# A minibinder against a Chloroflexota cyclic nucleotide-binding domain

A leucine on a helix near the target's C-terminus sits amid a hydrophobic patch bordered by arginines. The target is a cyclic nucleotide-binding domain-containing protein from Chloroflexota, and the binder is a 93-residue miniprotein. All structures and binding effects here are calculated, not measured.

Target: MLITVELVMLLKTVSIFAETPEDLLAEVAGLLEEEDVAAGTPIIRKGEHGDCMYIIASGEVRVHDGEHTITYLGERDVVGEMALLDAEPRNADVTASQDSVLLKLNQEAFYELLSRHPEVTRGILKVLARRLRAMTQHAD

Starting binder: SKIIIKKILKLLEKFIDNFDSDNADDILEELIEALKDFAEENGLKDFDDMTFDELVERAKSPDTDLSKEELYELYQLAKILRFILEERRRRRR

Here is the predicted structure of the unmutated complex.
């Protein structure tokens, strides 16, 4: 069981929350569902539409396409971040490669938070603006 | 197409800066209209009513010059803006 301070510190590393006021990250932390998963457990299946994000609190997951390993993600890495806003196409499978602790944030809980705290919504818009700006300023 | 993305970005930044101001709703409506205009110019009419899978299938046509990444970012933006518009309308009753 992770305590609120630990959850807030992890949330600070999540891109969409980079502009969220720190006192409101405790509210986000209260929405996280802690899940213990055994090695070999499928977490995300390619082709499914996701409605939740996961933060890896401990352990490791494998991002893969069939037998082909694309990468491994570990502590503090995030899976499905933008699925909070709407359906994200799952382009790969994600399977626990070690016993892991995941923190799940589902879309319904997220939008309820946004309704209560428009300042979080404003922060998310700042992140999206930054991403869009980077796309227009690409030299390549 | 890049000119229109820059227009959307300018309006988005204006909305963010005026988020709590009396004129925020006017800026939001202008931003949503700019997104709709962009979608129509790229053959993506009804952009905000599609799932992302439907949008990717539509974007495979020669009518659009958007990358999948550009589509994804604009789609995410459109969904959050629709949420904001609906929230503001609910609160006003």
């Amino acid at each position: 069981m992770l305590i609120t301070v630990e959850l807030v510190m992890l949330l600070k590393t999540v891109s969409i929350f980079a502009e969220t006021p720190e006192d409101l990250l405790a509210e986000v932390a209260g929405l996280l569902e802690e899940e213990d998963v055994a090695a070999g457990t499928p977490i995300i299946r390619k082709g499914e539409h996701g409605d939740c994000m996961y933060i890896i609190a401990s352990g490791e997951v494998r991002v893969h396409d069939g037998e082909h390993t694309i990468t491994y993600l570990g502590e503090r890495d995030v899976v499905g971040e933008m699925a909070l806003l709407d359906a994200e196409p799952r382009n790969a499978d994600v399977t626990a490669s070690q016993d892991s602790v995941l923190l799940k944030l589902n879309q319904e809980a997220f939008y309820e938070l946004l309704s209560r705290h428009p300042e979080v919504t404003r922060g998310i818009l700042k992140v999206l603006a930054r991403r869009l700006r980077a796309m227009t300023q690409h030299a390549d | 197409s890049k000119i229109i993305i820059k227009k959307i970005l300018k309006l988005l930044e204006k909305f963010i800066d005026n988020f709590d101001s009396d004129n925020a709703d006017d800026i939001l409506e202008e931003l949503i209209e700019a997104l709709k205009d962009f979608a129509e110019e790229n053959g993506l009419k009804d952009f905000d009513d599609m799932t992302f899978d439907e949008l990717v299938e539509r974007a495979k046509s020669p009518d659009t010059d958007l990358s999948k990444e550009e589509l994804y970012e604009l789609y995410q933006l459109a969904k959050i803006l629709r949420f904001i518009l609906e929230e503001r309308r609910r609160r006003r009753r």

That leucine is target Leu125. Binder helices 1 and 4 meet around it, and helix 4 also reaches target Met82 and Asp86. Each mutant is made from, and compared with, the running best. Substitutions are always in the binder, and the residues they touch are the target's.

## M50K, T51S, F52Y, Q76M

Gln76, on helix 4, rests against Met82 and Leu85, while Met50, Thr51 and Phe52 make no lasting contact. The mutant is predicted to improve binding and becomes the running best. Met76 additionally reaches Glu81 and Leu128, and Tyr52 meets Met82 and forms a backbone hydrogen bond with Glu88. Methionine plausibly suits this mostly nonpolar hollow better than an amide, though no substitution is isolated.

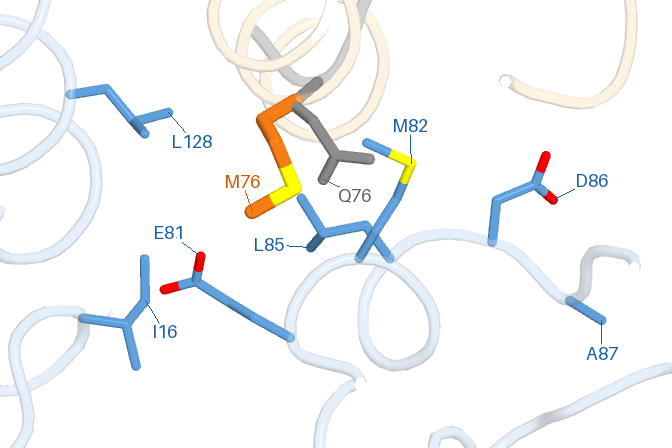
Q76M near target Met82, Leu85 and Leu128, with the old side chain gray, the new one orange and target residues blue. These views use one predicted model apiece and draw its polar contacts as dashes; the text goes by what most predictions agree on, which may be fewer bonds.

## L12Y, E73I, M76R, E87I

Leu12 touches Leu125 and Ala129, Glu73 pairs with Arg131, Met76 occupies the hollow, and Glu87 hydrogen-bonds to Ser115. The calculation strongly disfavors this set. The binder shifts, both isoleucines give up the polar links, and Arg76 turns to Asp86. Burying less nonpolar surface at 76 may outweigh that new salt bridge and Tyr12's wider contacts.

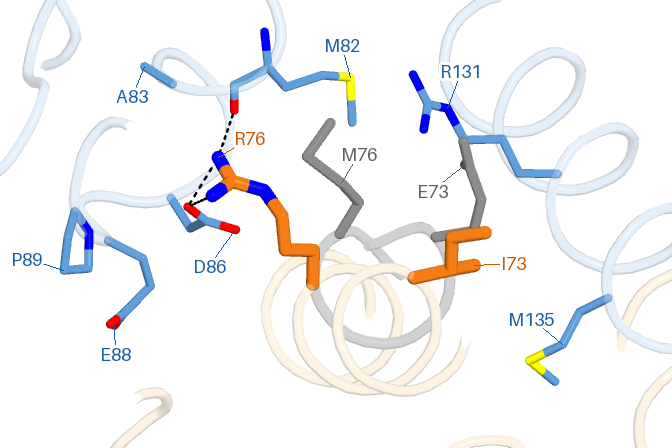
M76R and E73I with target Met82, Asp86, Arg131 and Met135.

## F15R, E70Q, Y72L

Phe15 covers Leu125, Glu70 touches Met135, and Tyr72 lies on Met82 while hydrogen-bonding to Glu81. This mutant scores far below the running best. Gln70 keeps its contact in a shifted pose, but Arg15 and Leu72 disengage. Losing aromatic cover at both sites probably contributes.

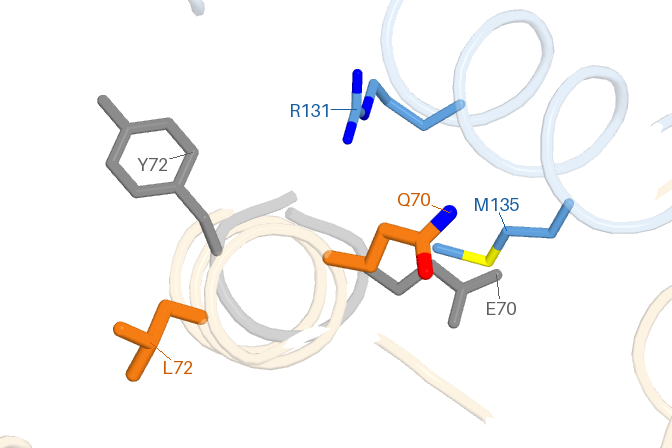
E70Q and Y72L with target Arg131 and Met135, the old binder overlaid on the new pose.

## S1Y, Y72T, M76V

Ser1 is free of the target, whereas Tyr72 and Met76 both contact Glu81 and Met82. The substitutions are predicted to be harmful. Thr72 only grazes Met82, and neither it nor Val76 reaches Glu81, suggesting that short, branched side chains fall short here.

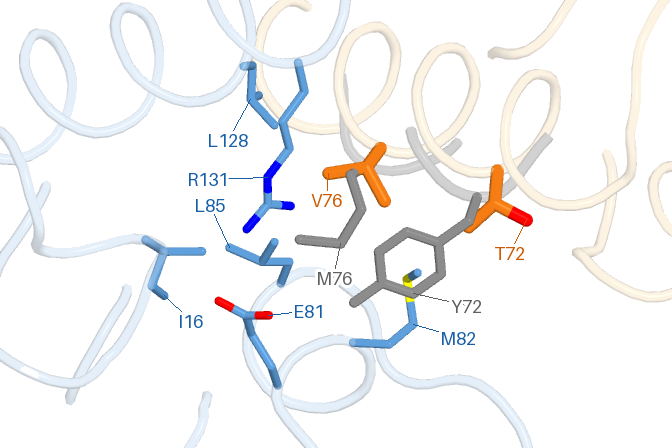
M76V and Y72T with target Glu81, Met82, Leu85 and Leu128.

## S1A, E13D, Y72A, K79P

Ser1 makes no contact, Glu13 pairs with Arg133, Tyr72 spans Glu81 and Met82, and Lys79 pairs with Asp86. By the model, this mutant is less likely to bind. Asp13 keeps its salt bridge, but Ala72 loses the hydrogen bond and Pro79 the charge pair. Proline may also strain helix 4.

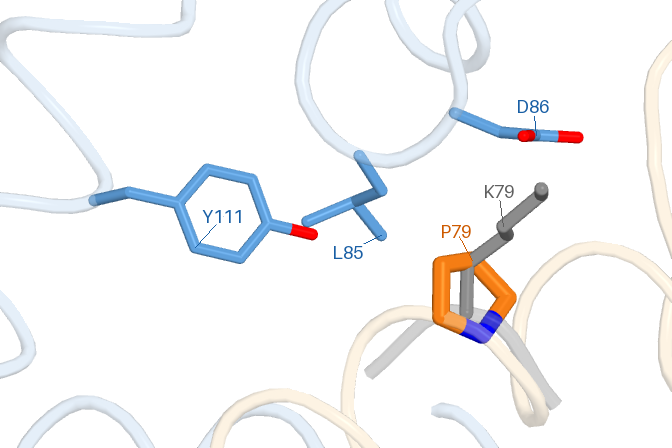
K79P with target Leu85, Asp86 and Tyr111.

## I16V, S51A, E70Q, L81H

Ile16 nestles among Arg122, Leu125 and Lys126, and Glu70 touches Met135. Ser51 and Leu81 merely brush Glu88 and Leu125, respectively. The mutant scores far below the running best, and the model cannot place it reliably. A smaller residue at 16 and a polar one at 81 could weaken the hydrophobic center, but there are no dependable contacts to check.

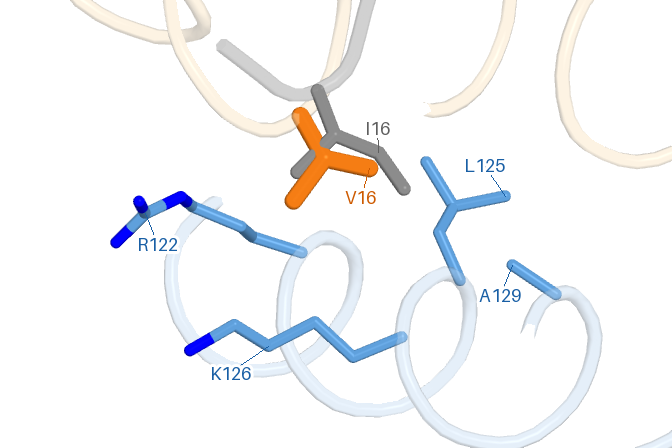
I16V with target Arg122, Leu125, Lys126 and Ala129.

## L9I, F15S, I80F

Leu9 lies against Ala129, Leu132 and Arg133, Phe15 against Leu125, and Ile80 against Thr121 and Leu125. Together, the changes are predicted to impair binding severely. Phe80 touches more of the target, including Leu114 and Ile124, but Ser15 loses Leu125 and Ile9 loses Ala129. The larger ring may crowd the interface, since hydrogen bonds to Arg122 and Ser115 also vanish.

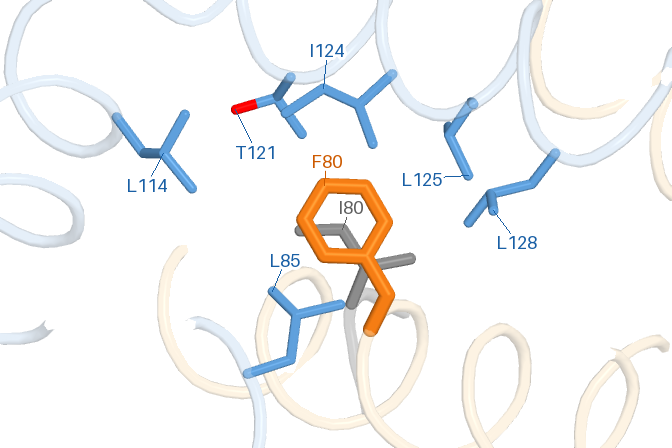
I80F with target Leu114, Thr121, Ile124 and Leu125.

## Y75A, I84L, R91Y

Tyr75 touches Met82 and hydrogen-bonds to Asp86, Ile84 contacts Thr121 and Leu125, and Arg91 bonds to the Ser115 backbone. The calculation disfavors the mutant. Ala75 scarcely reaches Met82, Leu84 keeps only Thr121, and Tyr91 detaches, so helix 4 appears to loosen along its length.

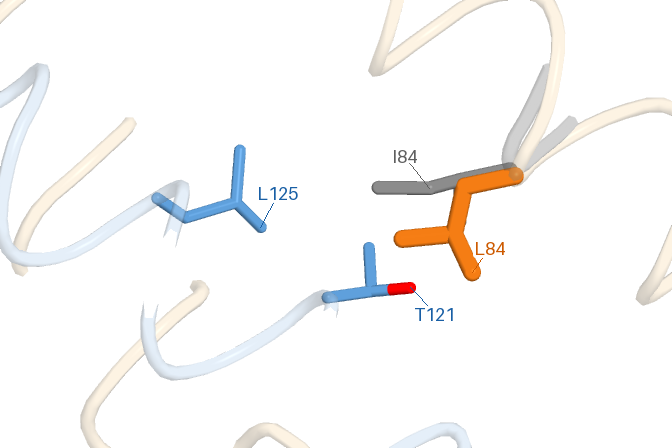
I84L with target Thr121 and Leu125.

## L12R, F19M, Y72F, F83W

Leu12 and Phe19, the latter in the loop after helix 1, both touch Leu125. Tyr72 bonds to Glu81, and Phe83 lies on Tyr111 and Leu114. The mutant is much less likely to bind, by the model, which finds no trustworthy arrangement. A charge at 12, facing nonpolar surface, is one possible cause.

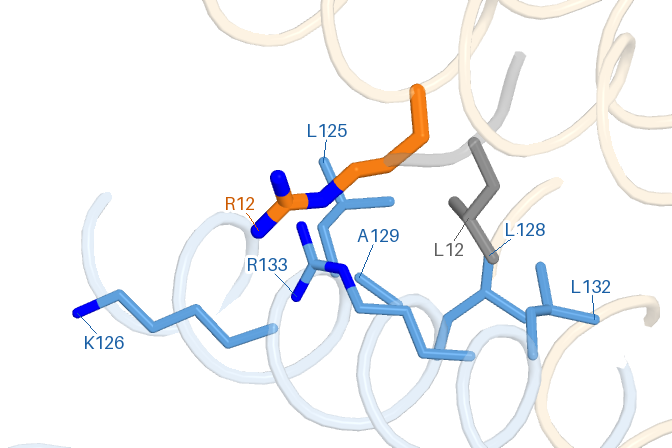
L12R with target Leu125, Leu128, Ala129 and Leu132.

## F19L, S51A, Y52F

Phe19 covers Pro118, Arg122 and Leu125, Ser51 skims Glu88, and Tyr52 engages Met82 and Glu88. The result scores below the running best. Leu19 retains only Arg122, and positions 51 and 52 lose touch with the target. Leucine seems too small to replace the ring, and Tyr52's hydroxyl may help seat helix 3.

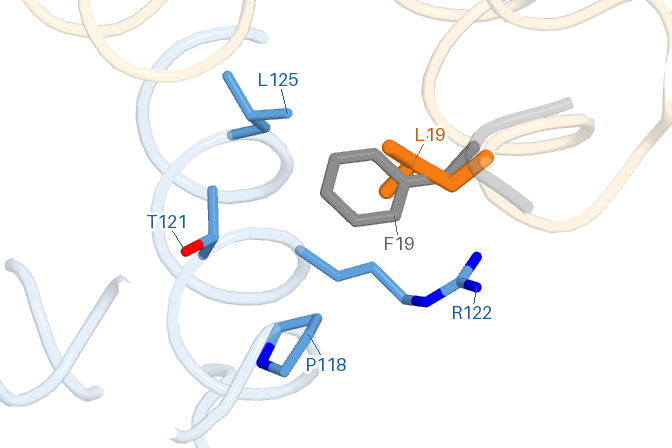
F19L with target Pro118, Thr121, Arg122 and Leu125.

## L9N, L12I, M76L

Leu9 and Leu12 flank Ala129, and Met76 extends from Glu81 to Leu128. This combination is predicted to be very harmful. Polar Asn9 makes only glancing contact, Ile12 loses Leu125, and Leu76 keeps just Met82 and Leu85. Shape apparently matters even among hydrophobic side chains.

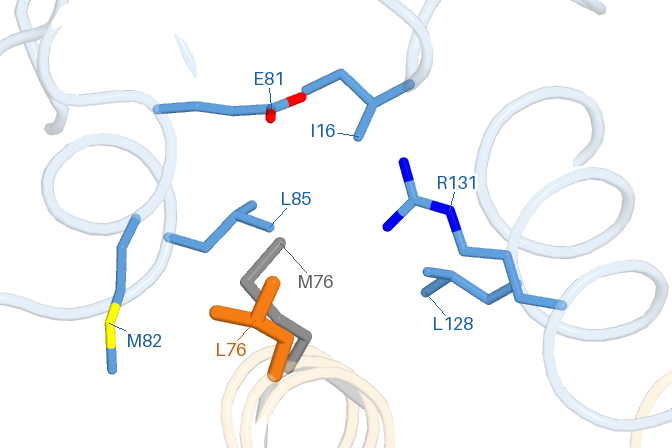
M76L with target Glu81, Met82, Leu85 and Leu128.

## Y52Q, Y72F, F83Y

Tyr52 and Tyr72 share Met82, with hydrogen bonds to Glu88 and Glu81, respectively, while Phe83 contacts Tyr111 and Leu114. The mutant is predicted to impair binding. Gln52 leaves Met82, and both hydrogen bonds disappear. Tyr83 bonds to the Ser115 backbone, but binder Glu87 loses its bond to that serine, so the exchange may gain little.

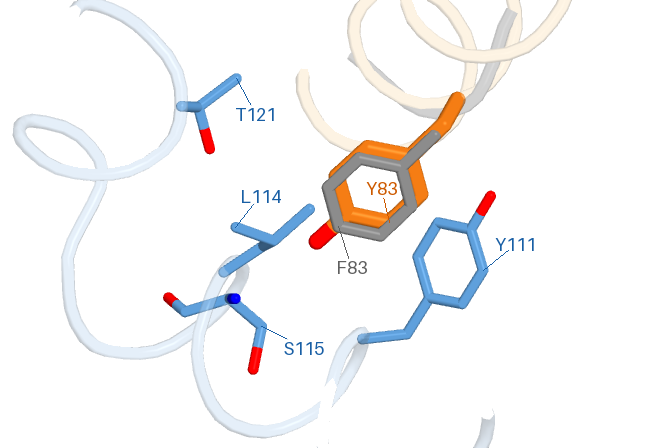
F83Y with target Tyr111, Leu114 and Ser115.

## E13D, F19W, E70P, F83Y

Glu13 pairs with Arg133, Phe19 lies by Pro118 and Leu125, Glu70 touches Met135, and Phe83 rests on Tyr111 and Leu114. The model ranks this mutant below the running best. All the new residues preserve their contacts, leaving no clear local explanation, although binder Tyr52 loses Met82 and Glu88.

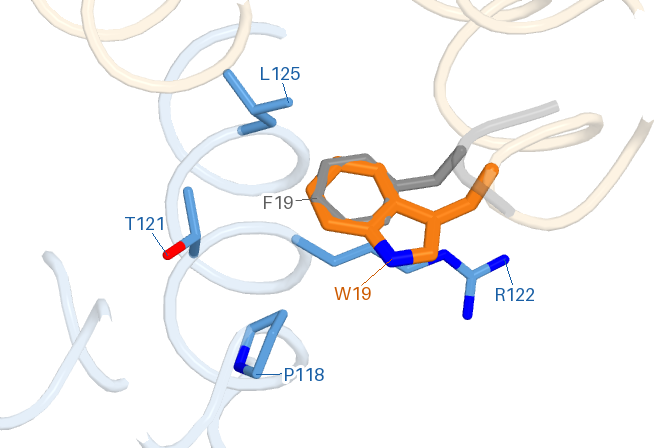
F19W with target Pro118, Thr121, Arg122 and Leu125.

## D53S, L74S, Y75F

Asp53, on helix 3, grazes Pro89 and Asn91. Leu74 touches Leu132, and Tyr75 lies on Met82 and bonds to Asp86. The calculation favors this mutant, making it the running best. Ser53 hydrogen-bonds to Glu88, and binder Tyr52 gains a backbone bond to Asp86. Ser74 leaves Leu132, while Phe75 stays against Met82 and Asp86 without its hydroxyl. Removing a negative charge near these acidic residues may let helix 3 settle closer, though the effects cannot be separated.

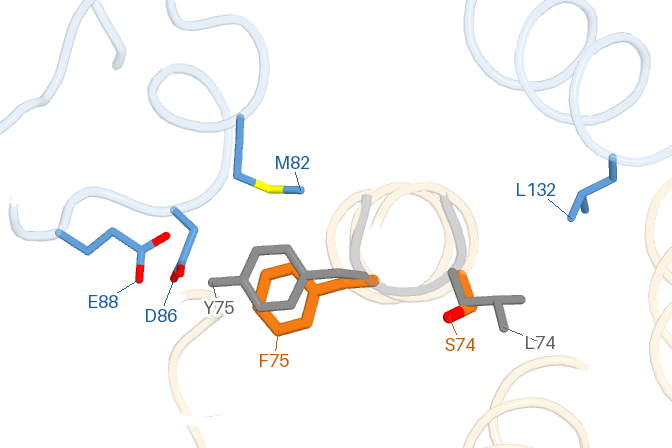
Y75F and L74S with target Met82, Asp86, Glu88 and Leu132.

## E13A, E69D, E73Q, I80A

Glu13 and Glu73 pair with Arg133 and Arg131, Glu69 touches Met135, and Ile80 contacts Leu85, Ile124 and Leu125. Predicted binding is greatly impaired, with no reliable placement of the binder. Neutralizing the arginines' partners while hollowing out the center is a plausible cause.

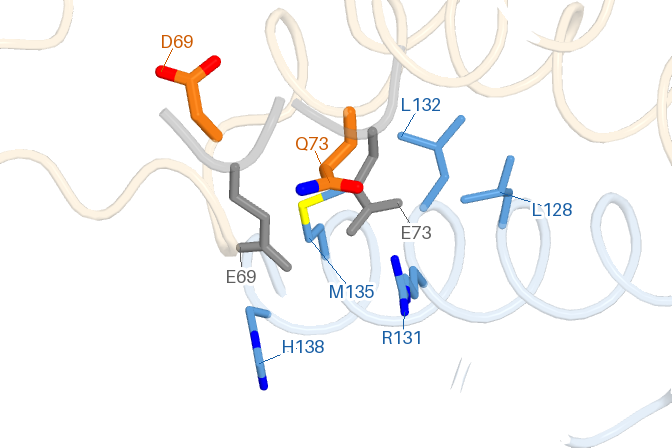
E73Q and E69D with target Arg131, Leu132 and Met135.

## F19V, E73D, I84V

Phe19 and Ile84 both contact Thr121 and Leu125, and Glu73 pairs with Arg131. The mutant is disfavored by the calculation. Asp73 preserves the salt bridge, but Val19 disengages and Val84 only brushes Thr121, pointing to lost hydrophobic bulk.

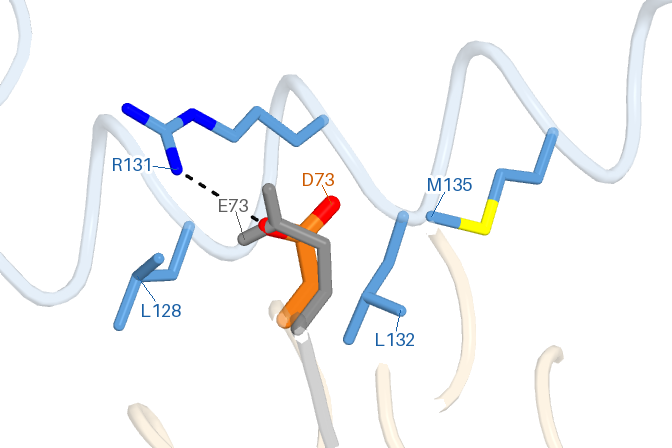
E73D with target Arg131 and Met135.

## E13A, F15A, E73R

Glu13 pairs with Arg133, Phe15 covers Leu125, and Glu73 pairs with Arg131. This mutant scores far below the running best. The binder moves, both alanines lose contact, and Arg73 touches only Leu132. Repulsion from Arg131 probably compounds the lost salt bridges and packing.

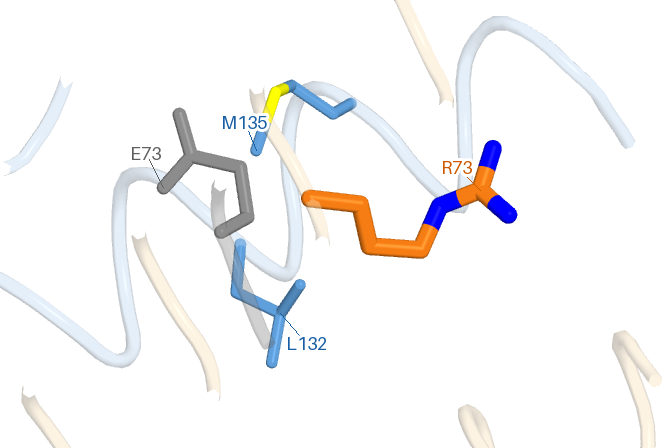
E73R with target Leu132 and Met135, the old binder overlaid on the new pose.

## The overall best

The best design carries M50K, T51S, F52Y, D53S, L74S, Y75F and Q76M. It scores above the start, and its modelled interface is confident.

Final binder: SKIIIKKILKLLEKFIDNFDSDNADDILEELIEALKDFAEENGLKDFDDKSYSELVERAKSPDTDLSKEELYESFMLAKILRFILEERRRRRR

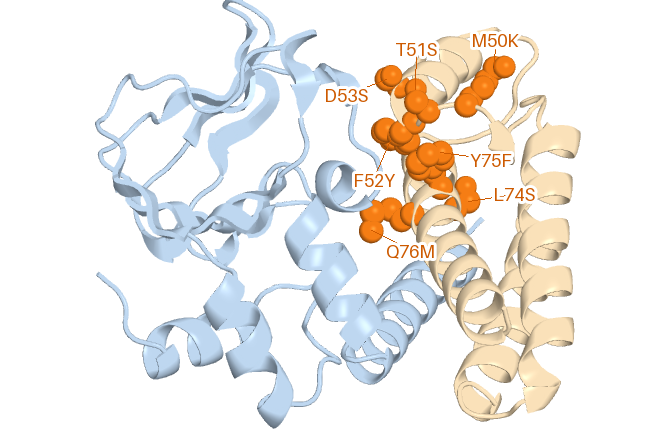
The final complex, with the target pale blue, the binder pale orange and side chains that differ from the start as orange spheres.

## What the target wants

Every mutant combines substitutions, so preferences at single positions are inferences. The predictions favor a hydrophobic center around target Leu125 and Ala129, supplied by binder Leu9, Leu12, Phe15, Ile16, Phe19, Ile80 and Ile84, with Phe83 against target Tyr111 and Leu114. Around target Met82, they favor a long, flexible methionine at binder position 76, tyrosines at 52 and 72, and an aromatic ring at 75.

At the rim, they favor acidic residues at binder positions 13 and 73 for target Arg133 and Arg131, and Lys79 for target Asp86. Binder Ser53 supplies hydrogen bonds to target Glu88, as do Glu87 and Arg91 to target Ser115.

The predictions argue against shrinking or charging the hydrophobic center, neutralizing or reversing the salt bridges, and putting proline in helix 4. Added bulk is no sure gain either, since mutants with larger rings at 12, 19, 80 or 83 all score below the running best.